The starting design is a 94-residue helical minibinder that lays two helices against its target, an ABM domain-containing protein.

Target sequence: MNEQISIVVITKPVNSDIKVVKEVIEKAVNSAFNEAGTLMYEWSINGDELHVIERYKDKEAVLAHIKNLASLVEELPKLGVTSKFYIYGEVGDEVKKLLEPRGAVFMSKIGGFIK

Starting binder sequence: SESSDDKRIDLLALLFDLIFKYQRRLATAVRAAEENGGSEEAIRALRYVTDYARDKLREAYREFEEVLNDPDVSDEAFEAAAADFRRAASEASN

In silico complex, binder last:
């Protein structure tokens, strides 16, 4: 059974100075790189549409990442306003309790695989 | 009836609500500064929001880190830190 979780977050940057946004992203990427259960953490931008695509080993890894993000509390406000929040996989009740009231959309798998 | 782990999740949620609130306030301040061509008043407002947000988030995170990252903290210490954190979050919401 595949336990991996994917997350897509779509954000509109608050700061027109892309250098500020990139500095925050560097800190977030360095932090996530040290998380044992975070398998993919990639940021991309097209105009004012900023995406991060994330993959996690399991639901415990997702919660660990969320707790680790708290250490970036001073930096995160500089990124922008989150527009959309998509969760793929079984994240468990703890993560759902955190994210569902905050607008996360939990997608049901209808086909496909992860090798 | 809630376990300590459930209460920790609630505090984590409050911290992220605070982060998202200041994201929106900062976004508003940046837009105002850009629309006013960097006027002295707009820059002062942006600096105020930025400094205020930084100070309040640091304070809240310090209390949260003591509670969240220490599974061995006593119930008394946890409840005291949680009360302080909730008070700080309430003040930051104004």

Binder helix 1 makes most of the contact, running from target Leu63 and Leu98 past Ile66, Val73 and Pro77 to the loop at Val14. Helix 2 lies alongside, covering the target's surface from Lys67 to Pro77. All structures and outcomes here are computed predictions, plausible but not experimentally verified. Each variant is built on the running best, which at first is the starting design.

## Variant 1: Phe20 to Gln

Binder Phe20, on helix 1, only grazes target Thr82. When Phe20 to Gln is introduced, predicted binding declines sharply. The variant has no reliable docked position. Lost hydrophobic bulk may matter in this background, but such a faint contact doesn't explain the drop.

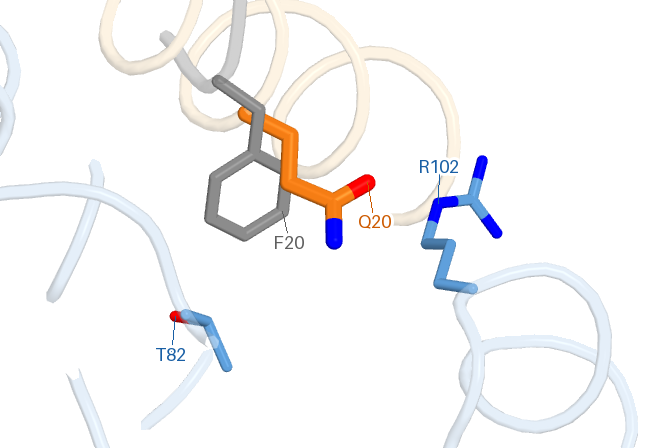
Binder Phe20 to Gln near target Thr82 and Arg102, with the old side chain in gray, the new one in orange and target residues in blue. In every panel, a dashed line is a polar contact in that particular model; the text goes by what most predictions agree on, which may be fewer bonds.

## Variant 2: Gln23 to Arg, Tyr61 to His

Binder Gln23 hydrogen-bonds to the backbone of target Leu76 and Gly80, while binder Tyr61 covers target Ala70, Ser71 and Val73. With Arg and His in their respective places, we'd expect binding to be much weaker than the running best's. No convincing complex emerges. Arg may fail to reproduce the amide's hydrogen bonds, and His offers less packing surface, but either mutation could be responsible.

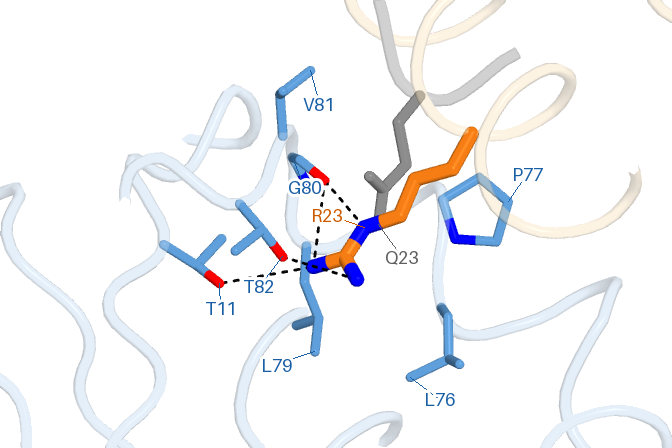
Binder Gln23 to Arg, with target residues including Leu76, Pro77 and Gly80.

## Variant 3: Ala27 to Met

Binder Ala27, on helix 1, rests against target Val14. In the modelled complex, Ala27 to Met is a strongly affinity-reducing change. The binder's placement becomes uncertain, possibly because a long side chain has little room beside this target loop.

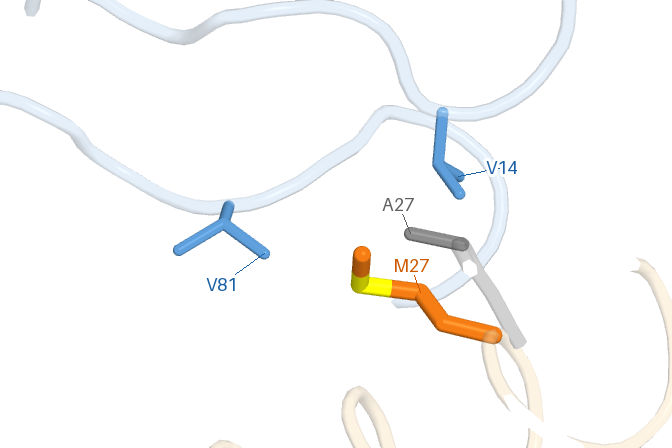
Binder Ala27 to Met beside target Val14 and Val81.

## Variant 4: Ile9 to Val, Tyr61 to Phe

Binder Ile9 nestles among target Leu63, Glu94 and Leu98, and binder Tyr61 lies over target Ala70, Ser71 and Val73. Following Ile9 to Val and Tyr61 to Phe, the target is predicted to be bound far worse than by the running best. The pair removes just one carbon and one hydroxyl, yet leaves no dependable binding mode. A close fit may matter at either site or both.

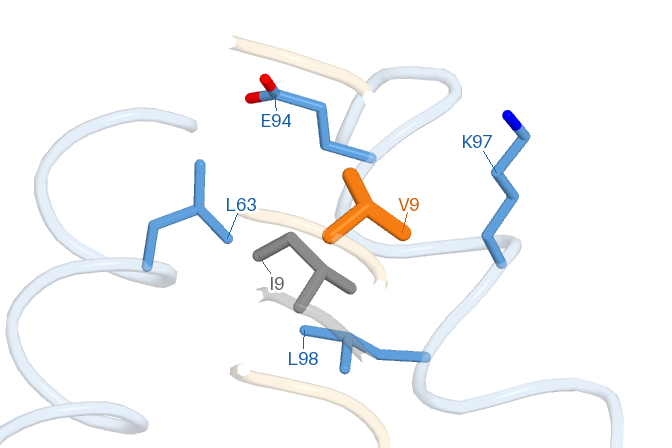
Binder Ile9 to Val among target Leu63, Glu94, Lys97 and Leu98.

## Variant 5: Thr50 to Glu

Binder Thr50, on helix 2, makes no consistent contact with the target. When Thr50 to Glu is introduced into the running best, predicted binding improves, and the mutation is carried forward.

Glu50 doesn't engage the target either. Elsewhere, binder Val30 picks up target Asn15, and binder Asp5 now sits near the like-charged target Glu94. These contacts don't readily explain the gain. Glu suits a helix better than beta-branched Thr does, so the benefit may be indirect.

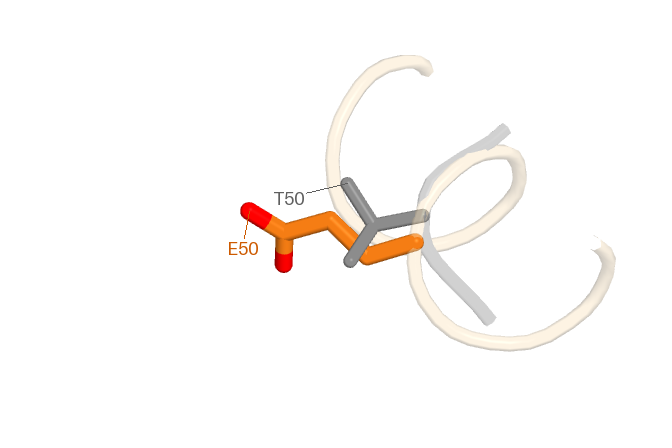
Binder Thr50 to Glu, with no target residue close enough to draw.

## Variant 6: Leu12 to Glu

Binder Leu12, on helix 1, sits against target Ile66, Lys67 and Leu98. For the Leu12 to Glu variant, we'd expect far weaker binding than the running best's. The binder no longer docks with any certainty. Although the target lysine could offer a charge partner, burying a carboxylate between two hydrophobic side chains probably costs too much.

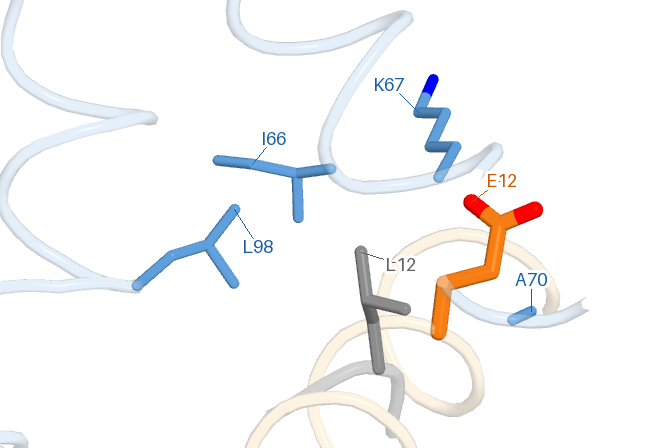
Binder Leu12 to Glu with target Ile66, Lys67, Ala70 and Leu98.

## Variant 7: Tyr61 to Val

The ring of binder Tyr61 reaches from helix 2 across target Ala70, Ser71 and Val73. Tyr61 to Val is computed to be a heavily affinity-reducing change.

Val61 reaches only target Val73. Helix 1 contacts also shift: binder Leu15 gains target Ala70 and Val73, while binder Ile9 loses target Leu98 and binder Phe16 loses target Ala70. Val is probably too short to replace the broad ring.

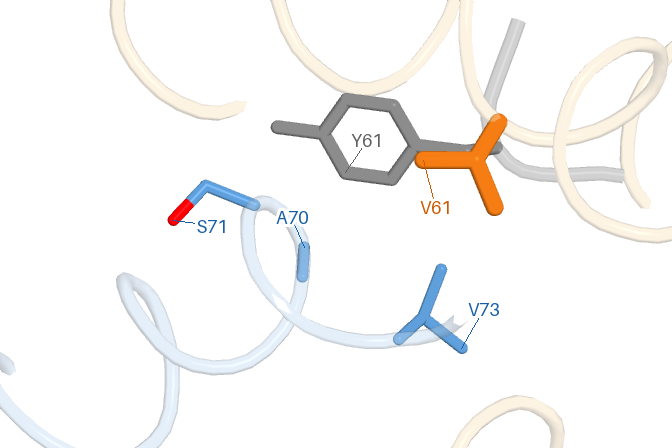
Binder Tyr61 to Val facing target Ala70, Ser71 and Val73.

## Variant 8: Asp5 to Gly

Binder Asp5, near the start of helix 1, lies close to target Glu94. Following Asp5 to Gly, the target is expected to be bound less well than by the running best. Gly5 has no lasting target contact, so the like-charge pairing is gone. Glycine's flexibility may loosen the helix enough to outweigh that relief.

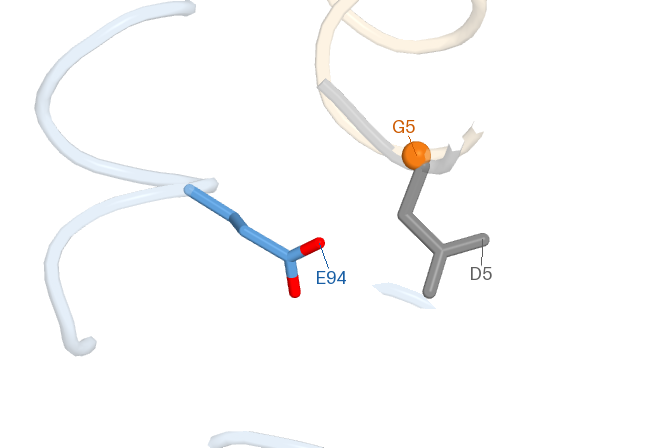
Binder Asp5 to Gly near target Glu94.

## Variant 9: Phe16 to Ala

Binder Phe16, midway along helix 1, contacts target Ile66, Leu69, Ala70 and Leu76. When Phe16 to Ala is introduced, modelled binding falls steeply. No well-defined complex remains, most likely because a methyl group cannot fill the hydrophobic space that the ring occupies.

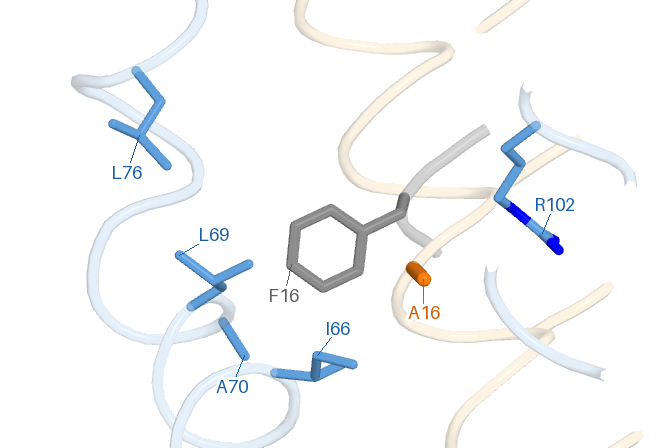
Binder Phe16 to Ala among target Ile66, Leu69, Ala70, Leu76 and Arg102.

## Variant 10: Asp6 to Asn, Leu12 to Phe

Binder Asp6 just brushes target Lys97, while binder Leu12 fits against target Ile66, Lys67 and Leu98. For the variant with Asn6 and Phe12, we'd expect much weaker binding than the running best's. Its position on the target is unresolved. Phe may be too bulky for the leucine's site, though its effect can't be separated from the lost charge at position 6.

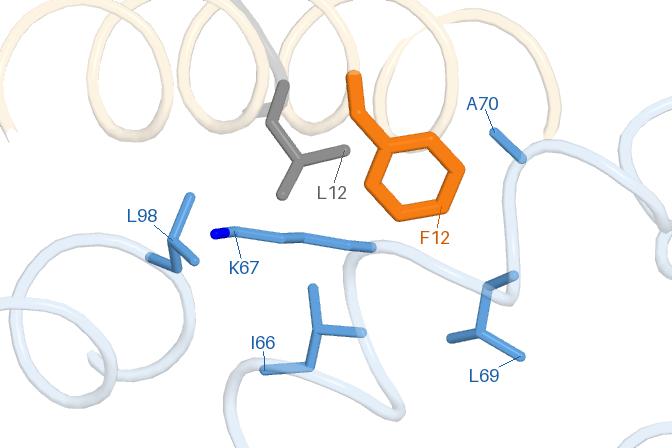
Binder Leu12 to Phe with target Ile66, Lys67, Leu69, Ala70 and Leu98.

## Variant 11: Tyr22 to Phe

Binder Tyr22, on helix 1, makes only glancing contact with target Pro77. In the predicted complex, Tyr22 to Phe reduces affinity greatly.

Phe22 settles against that proline, and binder Leu15 gains target Ala70 and Val73. However, binder Leu12 loses target Ile66 and Leu98, and binder Phe16 loses target Ala70. Removing the hydroxyl seems to reseat the helix, trading central packing for less useful contacts.

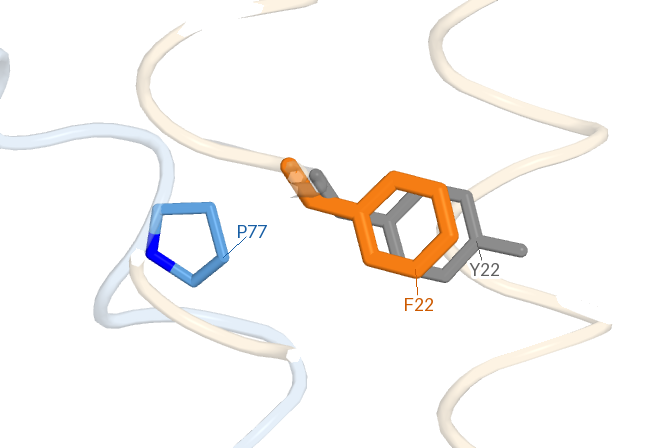
Binder Tyr22 to Phe beside target Pro77.

## Variant 12: Phe16 to Tyr

Binder Phe16 occupies the hydrophobic patch formed by target Ile66, Leu69, Ala70 and Leu76. Following Phe16 to Tyr, the target is predicted to be bound better, and Tyr16 joins Glu50 in the running best.

Tyr16 hydrogen-bonds to the backbone of target Ile66 and Ala70, and lies against both residues and target Arg102. Binder Asp17 loses its salt bridge to that arginine. Keeping the ring while adding a polar anchor probably more than compensates.

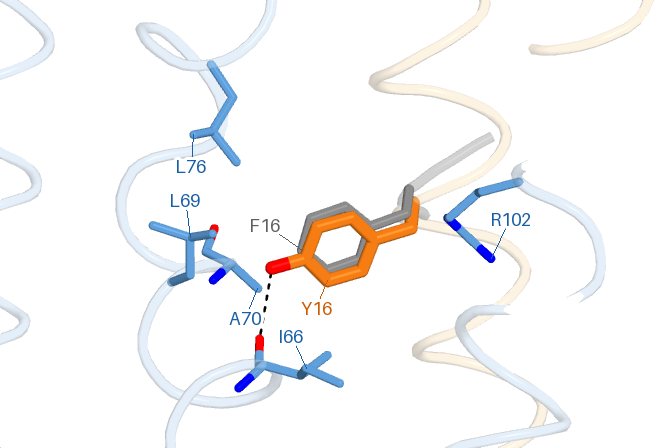
Binder Phe16 to Tyr among target Ile66, Leu69, Ala70, Leu76 and Arg102.

## Variant 13: Tyr61 to Arg

Binder Tyr61 still spans target Ala70, Ser71 and Val73. When Tyr61 to Arg is introduced into the running best, computed binding declines.

Arg61 retains target Ser71 and Val73 and forms a salt bridge with target Glu74. It gives up target Ala70, however, and binder Tyr16 loses both its hydrogen bond and its packing there. The new charge pair appears to be worth less than the ring's fit.

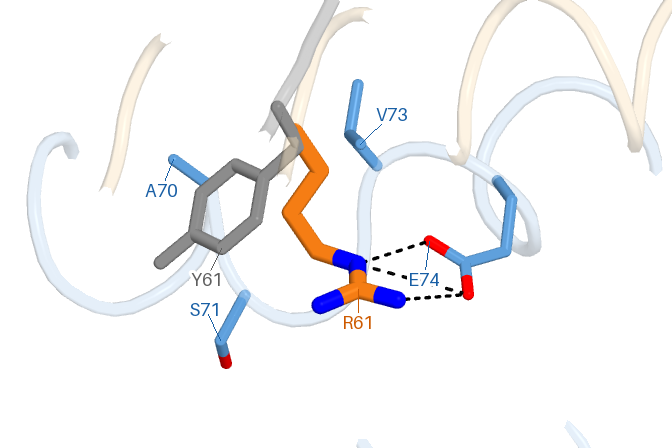
Binder Tyr61 to Arg facing target Ala70, Ser71, Val73 and Glu74.

## Variant 14: Asp17 to Glu, Leu57 to Phe

Binder Asp17 now scarcely reaches target Arg102, and binder Leu57, on helix 2, presses against target Val73 and Pro77. With Glu17 and Phe57, we'd expect binding to be far weaker than the running best's. There is no trustworthy bound arrangement to inspect. The ring may crowd the target helix, but the longer acid could also contribute.

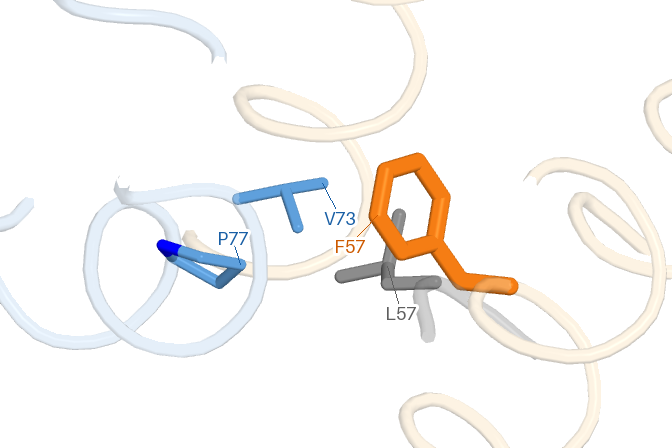
Binder Leu57 to Phe near target Val73 and Pro77, with the variant laid onto the earlier design's pose.

## Variant 15: Ile19 to Val, Phe20 to Gln

Binder Ile19 contacts target Val73, Leu76 and Pro77, and binder Phe20 now leans on target Arg102. Together, Ile19 to Val and Phe20 to Gln are predicted to enhance affinity, and both are carried forward.

Val19 keeps target Val73 and Pro77, while Gln20 only skims target Pro101 and Arg102. Binder Leu15 gains target Val73 and binder Leu57 gains target Glu74, although contacts with target Lys78 and Ser16 disappear. The smaller side chains may let the helices settle differently. Phe20 to Gln fares very poorly alone in the starting design, so its effect apparently depends on Val19, Tyr16, Glu50 or some combination of them.

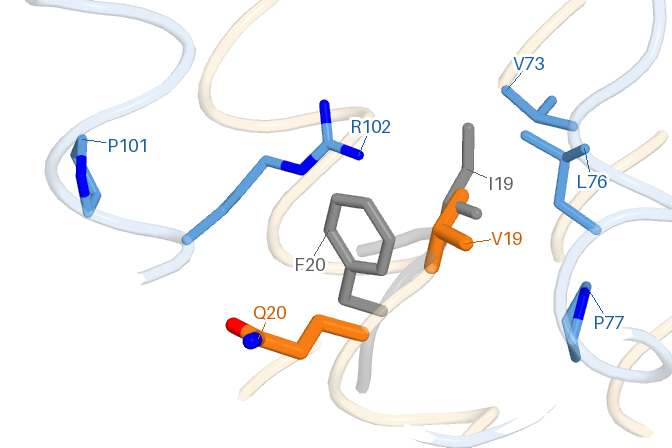
Binder Ile19 to Val and Phe20 to Gln with target Val73, Leu76, Pro77, Pro101 and Arg102.

## Variant 16: Leu12 to Glu

In the updated running best, binder Leu12 still meets target Ile66, Lys67 and Leu98. Following Leu12 to Glu, the target is expected to be bound far worse. As before, the binder finds no clear placement, which suggests that this hydrophobic site rejects a carboxylate in both backgrounds.

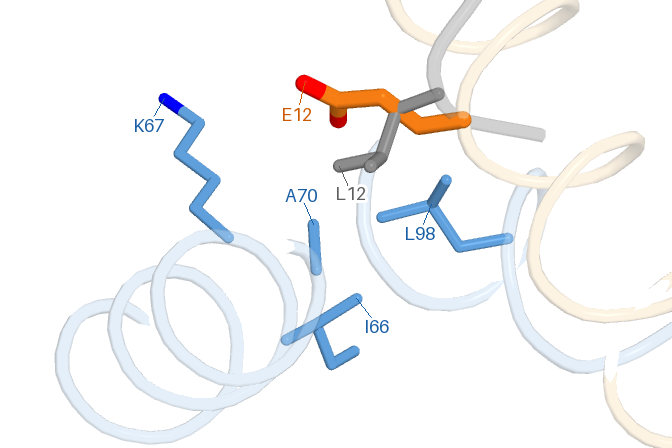
Binder Leu12 to Glu near target Ile66, Lys67, Ala70 and Leu98, with the variant laid onto the earlier design's pose.

## Variant 17: Ala13 to Leu

Binder Ala13, on helix 1, lightly touches target Lys97 and Leu98. When Ala13 to Leu is introduced into the running best, predicted binding drops sharply. The docking becomes unreliable. Alanine's small size may be what lets the binder approach this target helix.

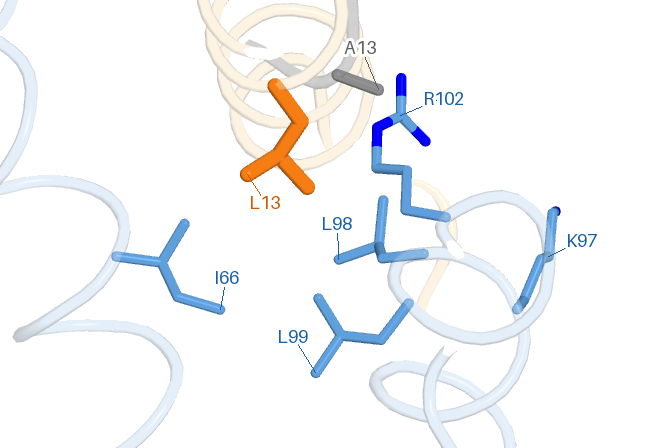
Binder Ala13 to Leu among target Ile66, Lys97, Leu98, Leu99 and Arg102.

## What this target wants

The overall best is variant 15, which carries Phe16 to Tyr, Ile19 to Val, Phe20 to Gln and Thr50 to Glu. It is predicted to bind far better than the starting design, and its interface is modelled with confidence.

Final binder sequence: SESSDDKRIDLLALLYDLVQKYQRRLATAVRAAEENGGSEEAIRALRYVEDYARDKLREAYREFEEVLNDPDVSDEAFEAAAADFRRAASEASN

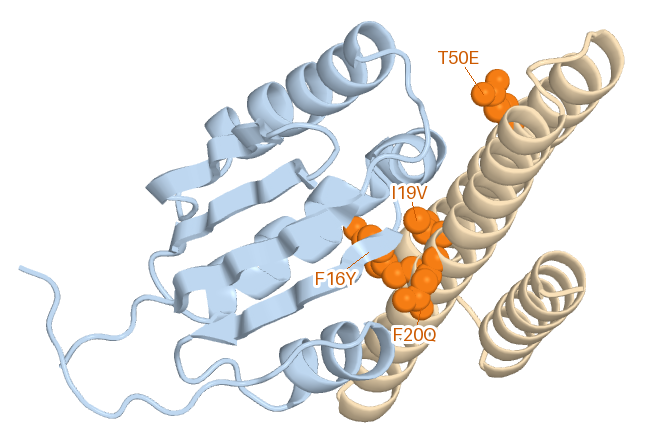
The whole final complex, with the target in pale blue, the binder in pale orange and side chains that differ from the start as orange spheres.

The predictions favor an aliphatic surface, made of binder Ile9, Leu12, Leu15, Val19 and Leu57, over target Leu63, Ile66, Val73, Pro77 and Leu98. Binder Leu26 and Val30 extend it to target Val14. Two binder rings complete the packing: Tyr16, which also hydrogen-bonds to the target backbone, and Tyr61, which covers target Ala70, Ser71 and Val73.

Around this core, the favored design keeps the amide of binder Gln23 on the backbone of target Leu76 and Gly80. It also keeps salt bridges from binder Asp10 to target Lys97 and from binder Arg58 to target Glu74, though none of these three binder residues is varied alone. The predictions prefer Glu to Thr at binder position 50, and support Gln20 only in the background that includes Val19, Tyr16 and Glu50.

On the binder, the predictions argue against an acid at position 12, bulk in place of Ala13 or Ala27, losing the ring at 16 or 61, removing the Tyr22 hydroxyl, and glycine at 5.